The target is an S24 family peptidase from a Gammaproteobacteria bacterium, possibly a single domain of it, and the binder is an antibody Fv.

Target sequence: MDGCANNEPYALQVTDSSMEPEFPKGCVIISEPNGVLENGCYVIGSDGGELVFRQLLIDDRGWRLHALQGDHADIPIDGPEAIRGRVVQRAGKSRKDRKAYL

Starting Fv: VH: EVQLVQSGAEVKKPGASVKVSCKASGYTFTDYAISWVRQAPGQRLEWMGYINPKSGETKYNEKFTGRVTITRDTSASTAYMELSSLRSEDTAVYYCARPGRGPGTELSHYFAYWGQGTLVTVSS VL: DIQMTQSPSSLSASVGDRVTITCRASQDVLDLLNWYQQKPGKAPKLLLYYASFLRSGVPSRFSGSGSGTDYTLTISSLQPEDFATYFCQQSFEFPLTFGGGTKVEIK

Predicted starting complex, target first:
């Protein structure tokens, strides 16, 4: 039961403004593939084969991928299969922008 | 168990070439990049380049432009690094290394697994 | 290229001491900073990645901190097996670059 390769966190750079102001364009986010999924957490998801970075919402309406900027429609998803990882850390362009999401 | 096993030590004269192999096992070879990193005696580690084994695409440190070629044989799960026009300052231990994994567009170049190293000695 | 500067270049410490090693990048590397241990004649061993993530199997006395350009590796209680050279490495942009190393000697 050693460290499995599918546990390995990975880093992505945020390339648009859809998750501002919490995740400014250009910041680096670190995702855990096996992170616990819960309402309100931040995730890397798949939409039509493309990676998207969104807030995961789980409630009576189901699972959906929500952009923090209000000009993006929620993306309904069927469940955890669309999720590639839970975002656990942000690093920004300034040293004070580091934040953990536990 | 992930393993990277490199070919044995080499002694070369200036102007020659060397080709070092790195045989991978314990994982799907085409799922991870292979980087090459060298260390001259008493010196820092120096990244030389990587190959994406699925596509064959490479990226090189410009310091080695024109002298380094990284290739692979997917059927043998083996990567190769060839360094040409050798000089005495190319005397070093050469390592292959494998990074972590992500969905394919990620910044995952931390080196979790290393070969045992191959000493290349360049002397006249 | 991003230049990586480590300090100190060497240090001597006793078993049980708290040891702190610093790494400074010539520009922000956005937590894409990794730490390796290397013993004589051996390949480097990854200790920490993304500044503060501890690799599975690495003892918890190792920790990483910092952000931006300034990063720190801490060994909370030095053990005899921790005699080694420690290197930082940035993975923010190519070419990937390593620090010059910090040699830790046990008294």
């Amino acid at each position: 039961m050693d460290g499995c390769a599918n546990n390995e966190p990975y880093a992505l750079q945020v390339t648009d403004s859809s998750m501002e102001p919490e995740f400014p364009k250009g910041c680096v986010i670190i995702s855990e593939p096996n992170g616990v999924l819960e309402n309100g957490c931040y995730v890397i998801g798949s939409d039509g084969g493309e990676l998207v970075f969104r807030q995961l919402l789980i409630d009576d309406r189901g699972w959906r991928l929500h952009a923090l900027q209000g000009d993006h429609a929620d993306i309904p998803i069927d469940g955890p299969e669309a999720i590639r990882g839970r975002v656990v850390q942000r690093a920004g362009k300034s040293r004070k922008d580091r934040k953990a999401y536990l | 168990e992930v393993q990277l096993v490199q070919s044995g030590a080499e002694v070369k004269k200036p102007g020659a070439s060397v080709k070092v192999s790195c045989k991978a096992s314990g994982y799907t070879f085409t799922d991870y990049a292979i980087s090459w990193v060298r260390q001259a005696p008493g010196q820092r580690l120096e990244w030389m380049g990587y190959i994406n084994p699925k596509s064959g695409e490479t990226k090189y440190n410009e310091k080695f432009t024109g002298r380094v070629t990284i290739t692979r044989d997917t059927s043998a799960s083996t990567a190769y690094m060839e360094l040409s026009s050798l000089r005495s300052e190319d005397t070093a231990v050469y390592y292959c290394a494998r990074p972590g994994r992500g969905p394919g567009t990620e910044l995952s170049h931390y080196f979790a697994y290393w070969g045992q190293g191959t000493l290349v000695t360049v002397s006249s | 290229d991003i230049q990586m500067t480590q300090s100190p270049s060497s240090l001597s410490a006793s078993v049980g001491d708290r040891v702190t090693i610093t790494c400074r990048a010539s520009q922000d590397v956005l937590d894409l900073l990794n730490w390796y241990q290397q013993k004589p004649g051996k390949a480097p061993k990854l200790l920490l990645y993304y500044a503060s993530f501890l690799r599975s199997g690495v003892p918890s006395r190792f920790s990483g901190s910092g952000s931006g350009t300034d990063y720190t590796l801490t060994i909370s209680s030095l053990q005899p097996e921790d005699f080694a050279t420690y290197f930082c490495q940035q993975s923010f942009e190519f070419p990937l670059t390593f620090g010059g190393g910090t040699k830790v000697e046990i008294k």

The site combines a strand and loop around target Pro9, Tyr10 and Ala11, a hydrophobic surface at Val28 and Ile30, and a basic edge at Lys93, Arg95 and Arg98. Numbering runs sequentially along each chain. Binder residues are marked heavy or light, and unmarked ones belong to the target. All structures and binding outcomes here are computational predictions, not measured results.

The first variant, heavy Tyr110Arg with light Tyr50Val, is disfavored by the calculation. Heavy Tyr110 hydrogen-bonds to the Pro9 backbone, while light Tyr50 lies against Pro9, Tyr10, Ala11 and Ile30 and bonds to the Ala11 backbone. The variant cannot be placed reliably, and either loss could be responsible.

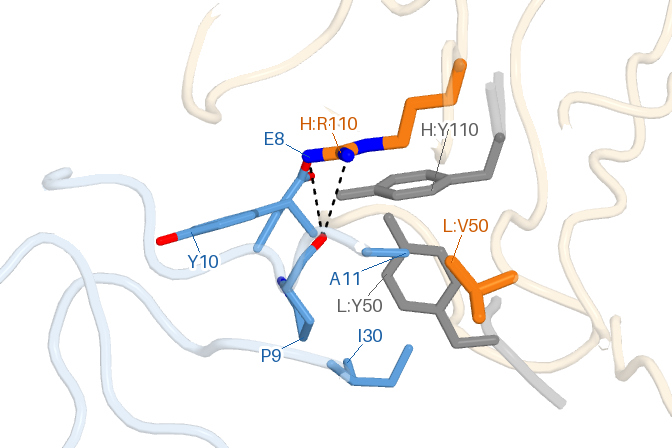
Light Tyr50Val and heavy Tyr110Arg near Pro9, Tyr10, Ala11 and Ile30, with old side chains gray, new ones orange and target residues blue. The close-ups each come from a single predicted structure, whose polar contacts are dashed; the description keeps to bonds found in a majority of the models.

With heavy Tyr32Asp and light Asp31Glu, predicted affinity decreases. Heavy Tyr32 has no stable contact, but light Asp31 hydrogen-bonds to Gln89 and forms a salt bridge with Arg98. Glutamate keeps the charge yet may be too long, though no dependable pose emerges to show this.

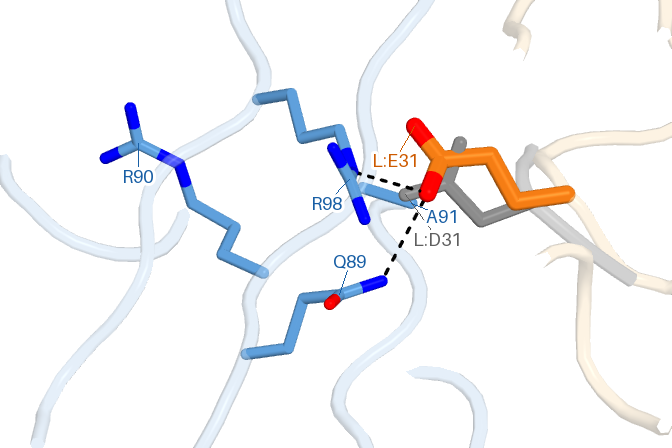
Light Asp31Glu near Gln89, Ala91 and Arg98.

Heavy Tyr110Asp with light Leu30Asp is computed to be strongly unfavorable. Light Leu30 rests on Val28, Gly92 and Lys93. The new pose is uncertain, but a carboxylate probably suits that largely nonpolar surface poorly, and heavy Tyr110 is lost too.

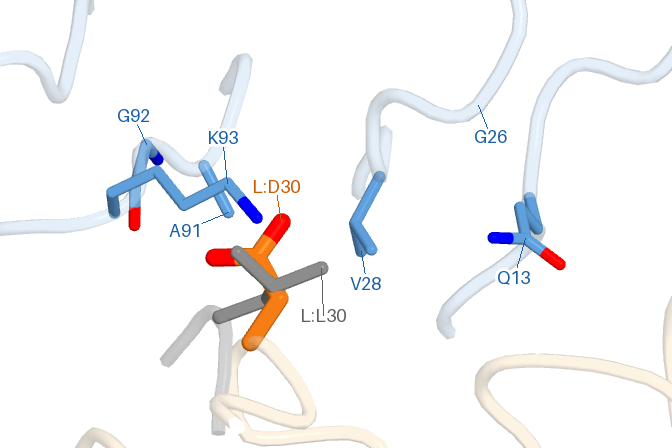
Light Leu30Asp near Val28, Gly92 and Lys93.

Heavy Ala33Tyr with light Leu30Tyr is expected to enhance affinity, and the pair replaces the starting design as the current lead. Light Tyr30 meets the same residues as leucine, perhaps covering them better with its flat ring. Heavy 33 makes no lasting contact in either form, and heavy Pro103 leaves Leu51. Neither swap can take sole credit.

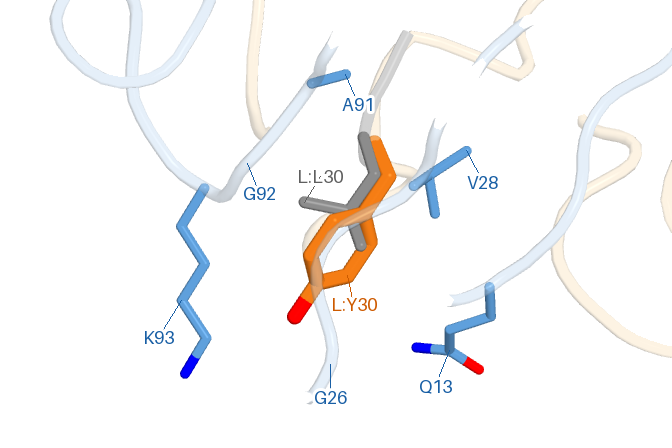
Light Leu30Tyr near Val28, Gly92 and Lys93.

Predicted affinity decreases sharply for light Tyr50Ser alone, and the complex becomes poorly defined. Serine retains a hydroxyl, but is presumably too short to reach the Ala11 backbone or cover Ile30 as tyrosine does.

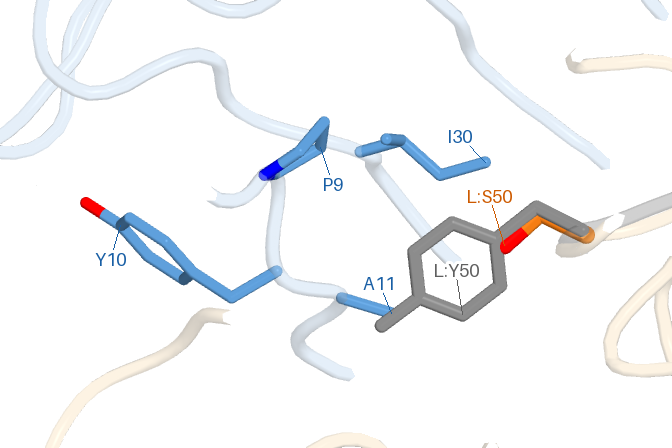
Light Tyr50Ser, laid onto the earlier design's pose, near Pro9, Tyr10, Ala11 and Ile30.

Light Tyr30Gly is strongly disfavored by the calculation. No trustworthy pose remains once the side chain covering Val28, Gly92 and Lys93 is gone. As a lone swap, it shows that this position matters to the prediction.

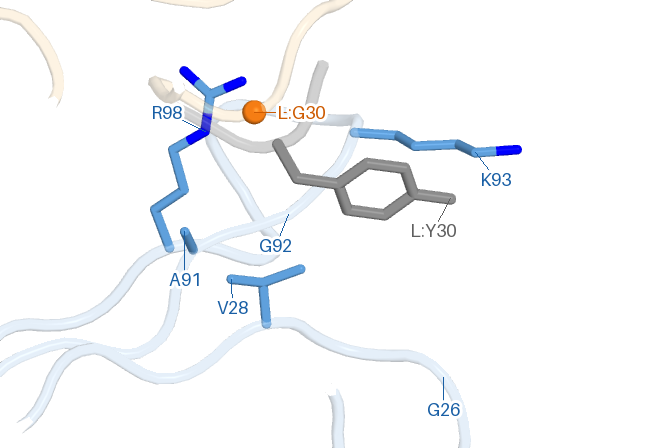
Light Tyr30Gly near Val28, Gly92 and Lys93.

Combining heavy Pro103Gly with light Asp28Thr increases predicted affinity, and both swaps enter the current lead. Light 28 leans on Lys93 before and after, and the aspartate has no salt bridge to lose. Heavy 103 stays off the target, although glycine may relax CDR-H3. The contacts leave the gain unexplained.

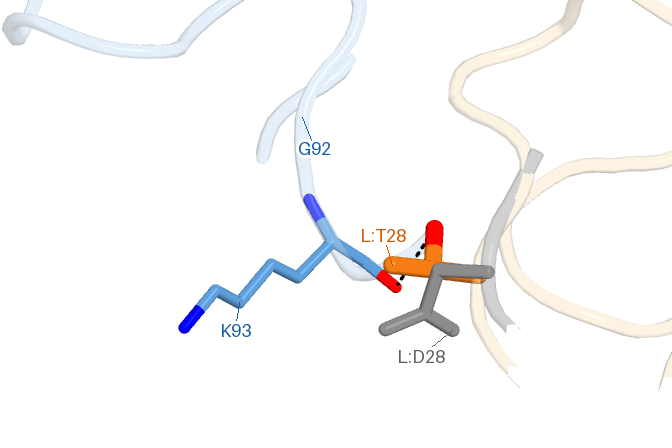
Light Asp28Thr near Gly92 and Lys93.

Heavy Thr105Ala with light Leu32Val leaves predicted affinity about unchanged, so the current lead stays. Heavy 105 loses marginal contact with Ala11 and Leu12, and the shorter light Val32 only grazes Val28. New contacts, heavy Arg101 with Asn6 and light Phe92 with Gln13, may compensate.

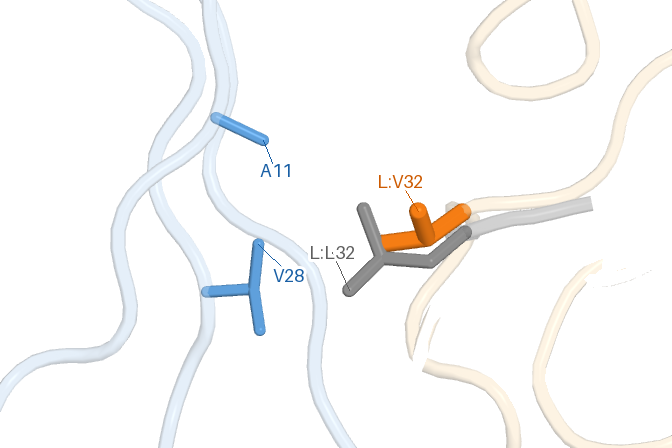
Light Leu32Val near Ala11 and Val28.

Light Tyr30Leu with light Phe53Tyr is computed to be unfavorable. Light Leu30 keeps Val28 and Gly92 but trades Lys93 for Ala91, while light Tyr53 sits on Pro9 and Ile30 just as phenylalanine does. The missing ring at light 30 is the likelier cause.

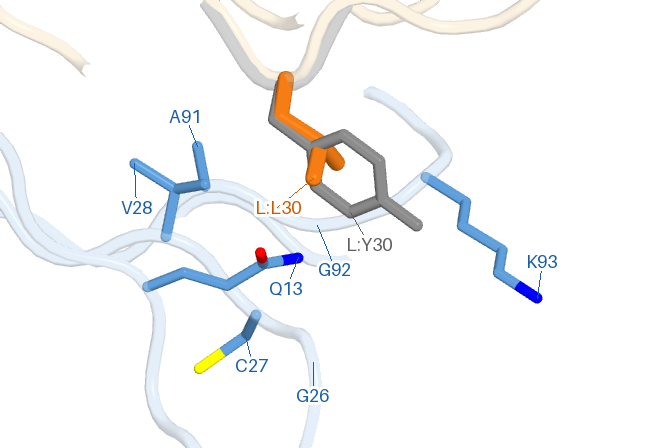
Light Tyr30Leu near Val28, Ala91, Gly92 and Lys93.

The calculation is essentially neutral on light Tyr30Phe with light Leu32Ile, and neither is kept. Both positions retain their contacts, and light Phe92 picks up Gln13. This suggests that the ring at light 30 matters more than its hydroxyl.

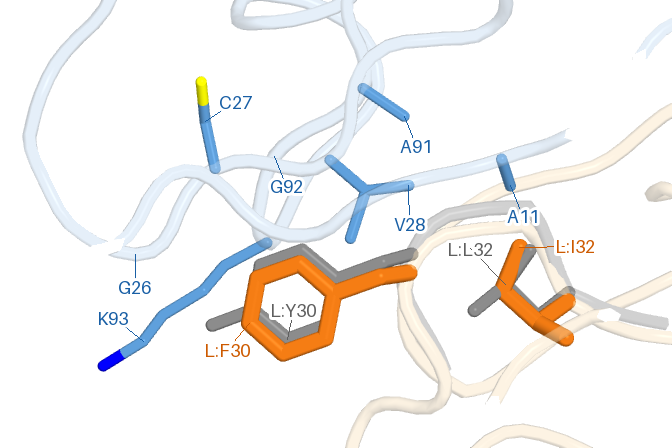
Light Tyr30Phe and Leu32Ile near Val28, Gly92 and Lys93.

Light Thr28Asp with light Tyr30Phe is expected to reduce affinity. Neither position changes partners. Since phenylalanine is tolerated in the preceding variant, suspicion falls on the aspartate, which may pay to shed water without forming a salt bridge to Lys93.

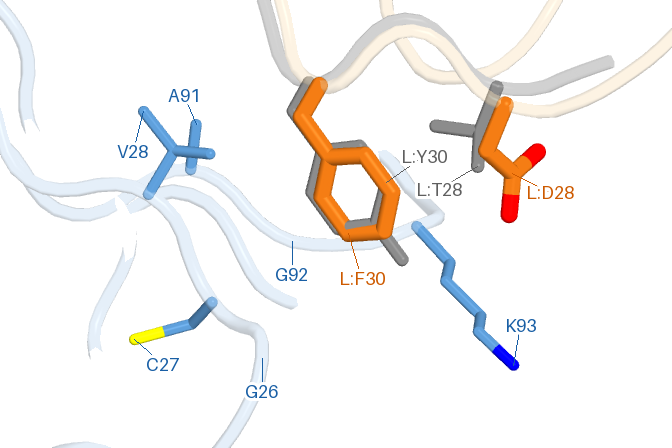
Light Thr28Asp and Tyr30Phe near Val28, Gly92 and Lys93.

For heavy Tyr33Ala with light Tyr30Leu, predicted affinity decreases steeply. Leucine still reaches Val28, Gly92 and Lys93, and heavy 33 remains out of steady contact, so the contacts do not account for the drop. Reversing this pair supports its value without separating its members.

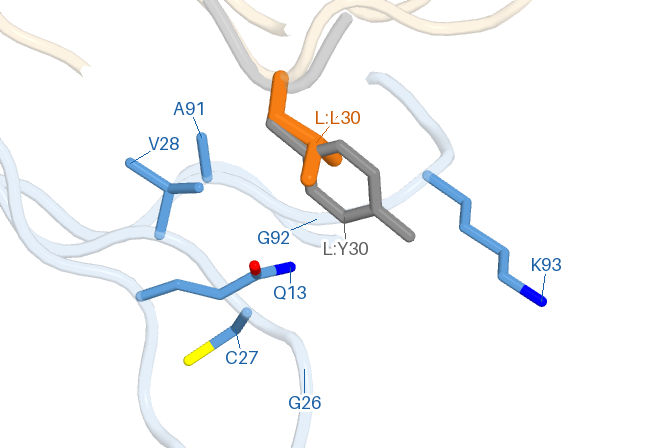
Light Tyr30Leu near Val28, Gly92 and Lys93.

Light Thr28Asp with light Leu32Phe is computed to be highly unfavorable. The old residues touch Lys93 and Val28 respectively, and the variant has no reliable placement. Phenylalanine may crowd a space that accepts leucine, isoleucine or valine, adding to any cost of the aspartate.

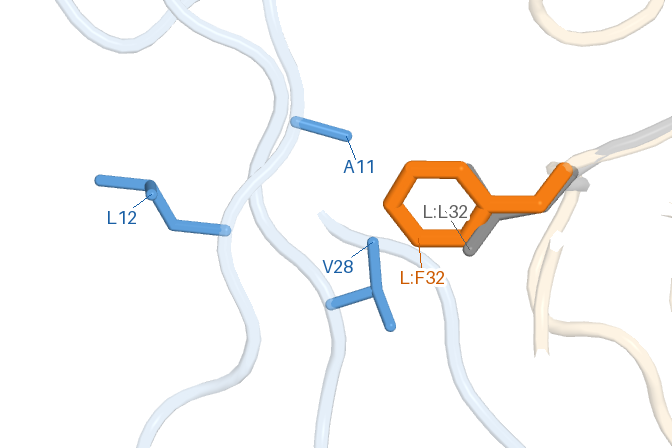
Light Leu32Phe, laid onto the earlier design's pose, near Ala11, Leu12 and Val28.

The calculation disfavors light Tyr30Val with light Tyr50Ile. Light Val30 exchanges Lys93 for Ala91. Light Ile50 holds Tyr10 and Ile30 but loses Ala11, hydrogen bond included, and light Ser67 loses its bond to Arg95. New CDR-H3 contacts with Asn6, Leu12 and Pro33 apparently cannot make up for the missing rings.

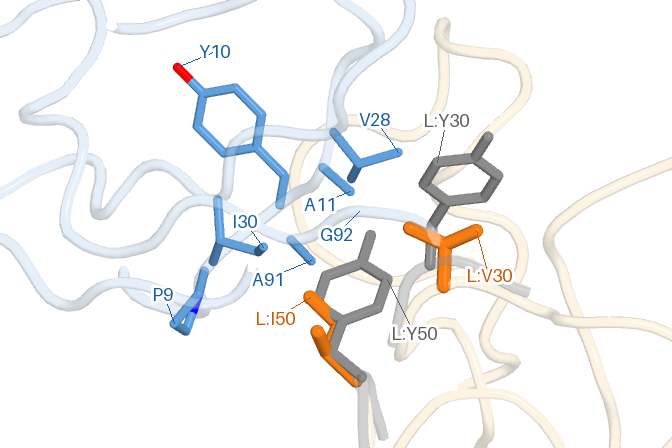
Light Tyr30Val and Tyr50Ile near Tyr10, Ala11, Val28, Ile30 and Gly92.

Light Tyr49Phe with light Tyr50Ser is expected to reduce affinity greatly. Light Tyr49, a framework residue, rests on Pro9, and the variant's pose is unresolved. Light Tyr50Ser does similar damage alone, so this says little about light 49.

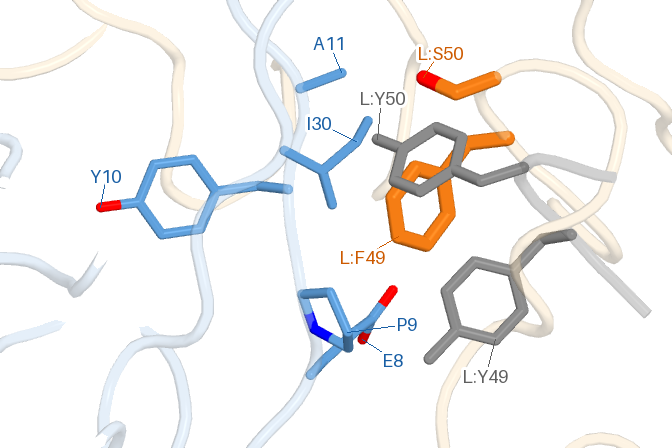
Light Tyr49Phe and Tyr50Ser near Glu8, Pro9, Tyr10, Ala11 and Ile30.

Light Phe53Tyr with light Ser91Gly is favored by the calculation and becomes the current lead. Light Tyr53 keeps Pro9 and Ile30 and adds a hydrogen bond to Glu32, absent when it is paired with light Leu30. Light 91 has no persistent contact, but glycine may let the loops resettle. Heavy Gly100 and Arg101 gain hydrogen bonds to Asn6, while light Gly66 and Ser67 lose theirs to Arg98 and Arg95. The credit belongs to the pair.

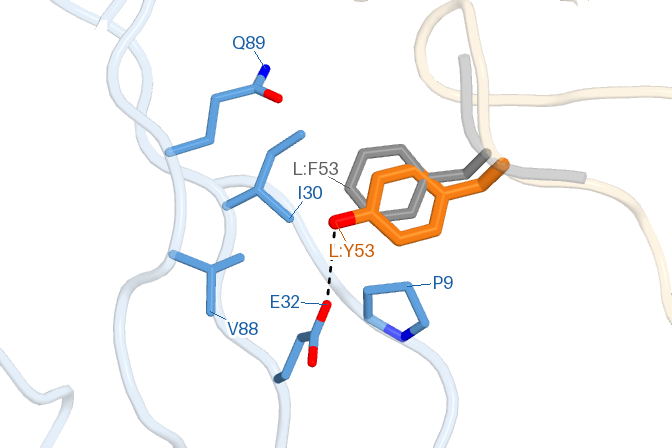
Light Phe53Tyr near Pro9, Ile30 and Glu32.

Heavy Gly100Gln on its own increases predicted affinity and joins the current lead. Glycine's backbone bond to Asn6 gives way to glutamine lying against Glu8, where a long, neutral, polar side chain plausibly adds surface without charge repulsion. The gain comes despite lost packing of heavy Arg101 on Asn6 and heavy Glu106 on Leu12.

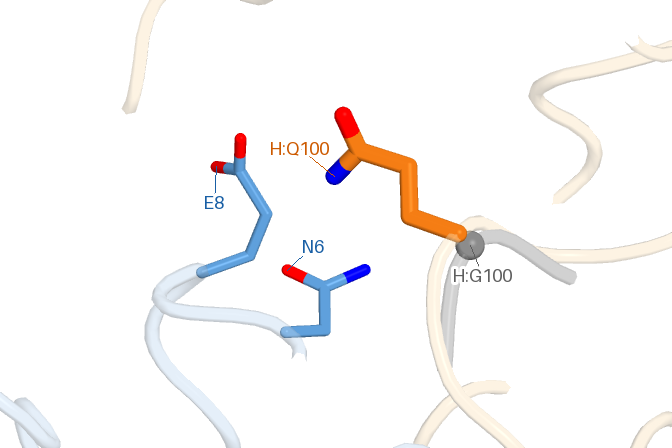
Heavy Gly100Gln near Asn6 and Glu8.

Heavy Gly103Phe with light Tyr50Asn is strongly disfavored by the calculation. Heavy Phe103 finds no steady partner. Light Asn50 merely brushes Pro9 and Ile30, giving up Tyr10 and the Ala11 bond. Light Leu32 gains Ala11, but light Tyr53 loses its Glu32 bond and heavy Arg101 its packing on Glu8. Losing light Tyr50 is again the probable cause.

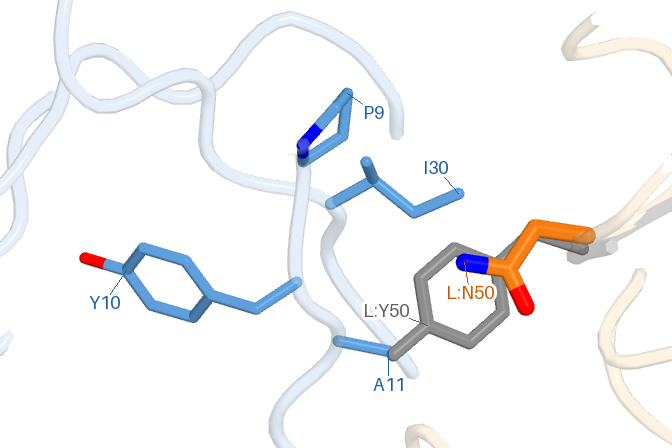
Light Tyr50Asn near Pro9, Tyr10, Ala11 and Ile30.

The best design overall carries heavy Ala33Tyr, Gly100Gln and Pro103Gly, and light Asp28Thr, Leu30Tyr, Phe53Tyr and Ser91Gly. Its predicted affinity is far above that of the start, and its interface is modelled with confidence.

Final Fv: VH: EVQLVQSGAEVKKPGASVKVSCKASGYTFTDYYISWVRQAPGQRLEWMGYINPKSGETKYNEKFTGRVTITRDTSASTAYMELSSLRSEDTAVYYCARPQRGGGTELSHYFAYWGQGTLVTVSS VL: DIQMTQSPSSLSASVGDRVTITCRASQTVYDLLNWYQQKPGKAPKLLLYYASYLRSGVPSRFSGSGSGTDYTLTISSLQPEDFATYFCQQGFEFPLTFGGGTKVEIK

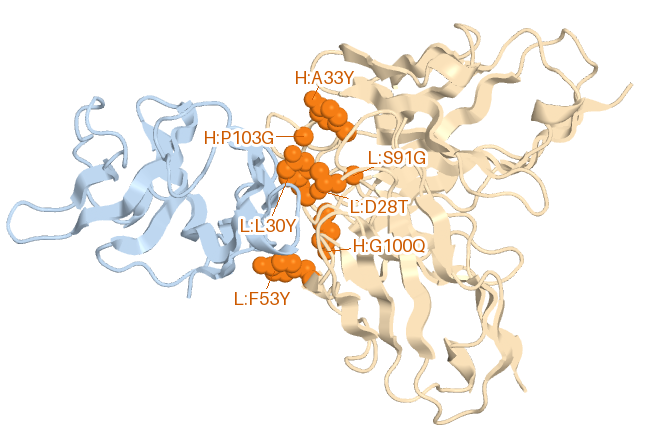
The whole final complex, with the target pale blue, the binder pale orange and side chains that differ from the start as orange spheres.

Against this target, the predictions favor aromatic rings at two light-chain positions: tyrosine at light 50, covering Tyr10 and Ile30 and bonding to the Ala11 backbone, and tyrosine or phenylalanine at light 30, over Val28, Gly92 and Lys93. Around them, the preferred design has an aliphatic residue at light 32, light Tyr53 reaching Glu32, and light Asp31 engaging Gln89 and Arg98. Neutral light Thr28 bonds to the backbone of Gly92 and Lys93. In CDR-H3, heavy Gln100 and Arg101 meet Glu8, while heavy Leu107, never varied, pairs backbone to backbone with Ala11. Heavy Tyr33, heavy Gly103 and light Gly91 arrive only with partners, and any benefit they bring appears indirect.

The calculations argue against smaller, nonaromatic residues at light 30 or 50. Less firmly, since these appear only in pairs, they discourage aspartate at light 28 or 30 despite the nearby lysine, glutamate at light 31, phenylalanine at light 32, and charged replacements for heavy Tyr110.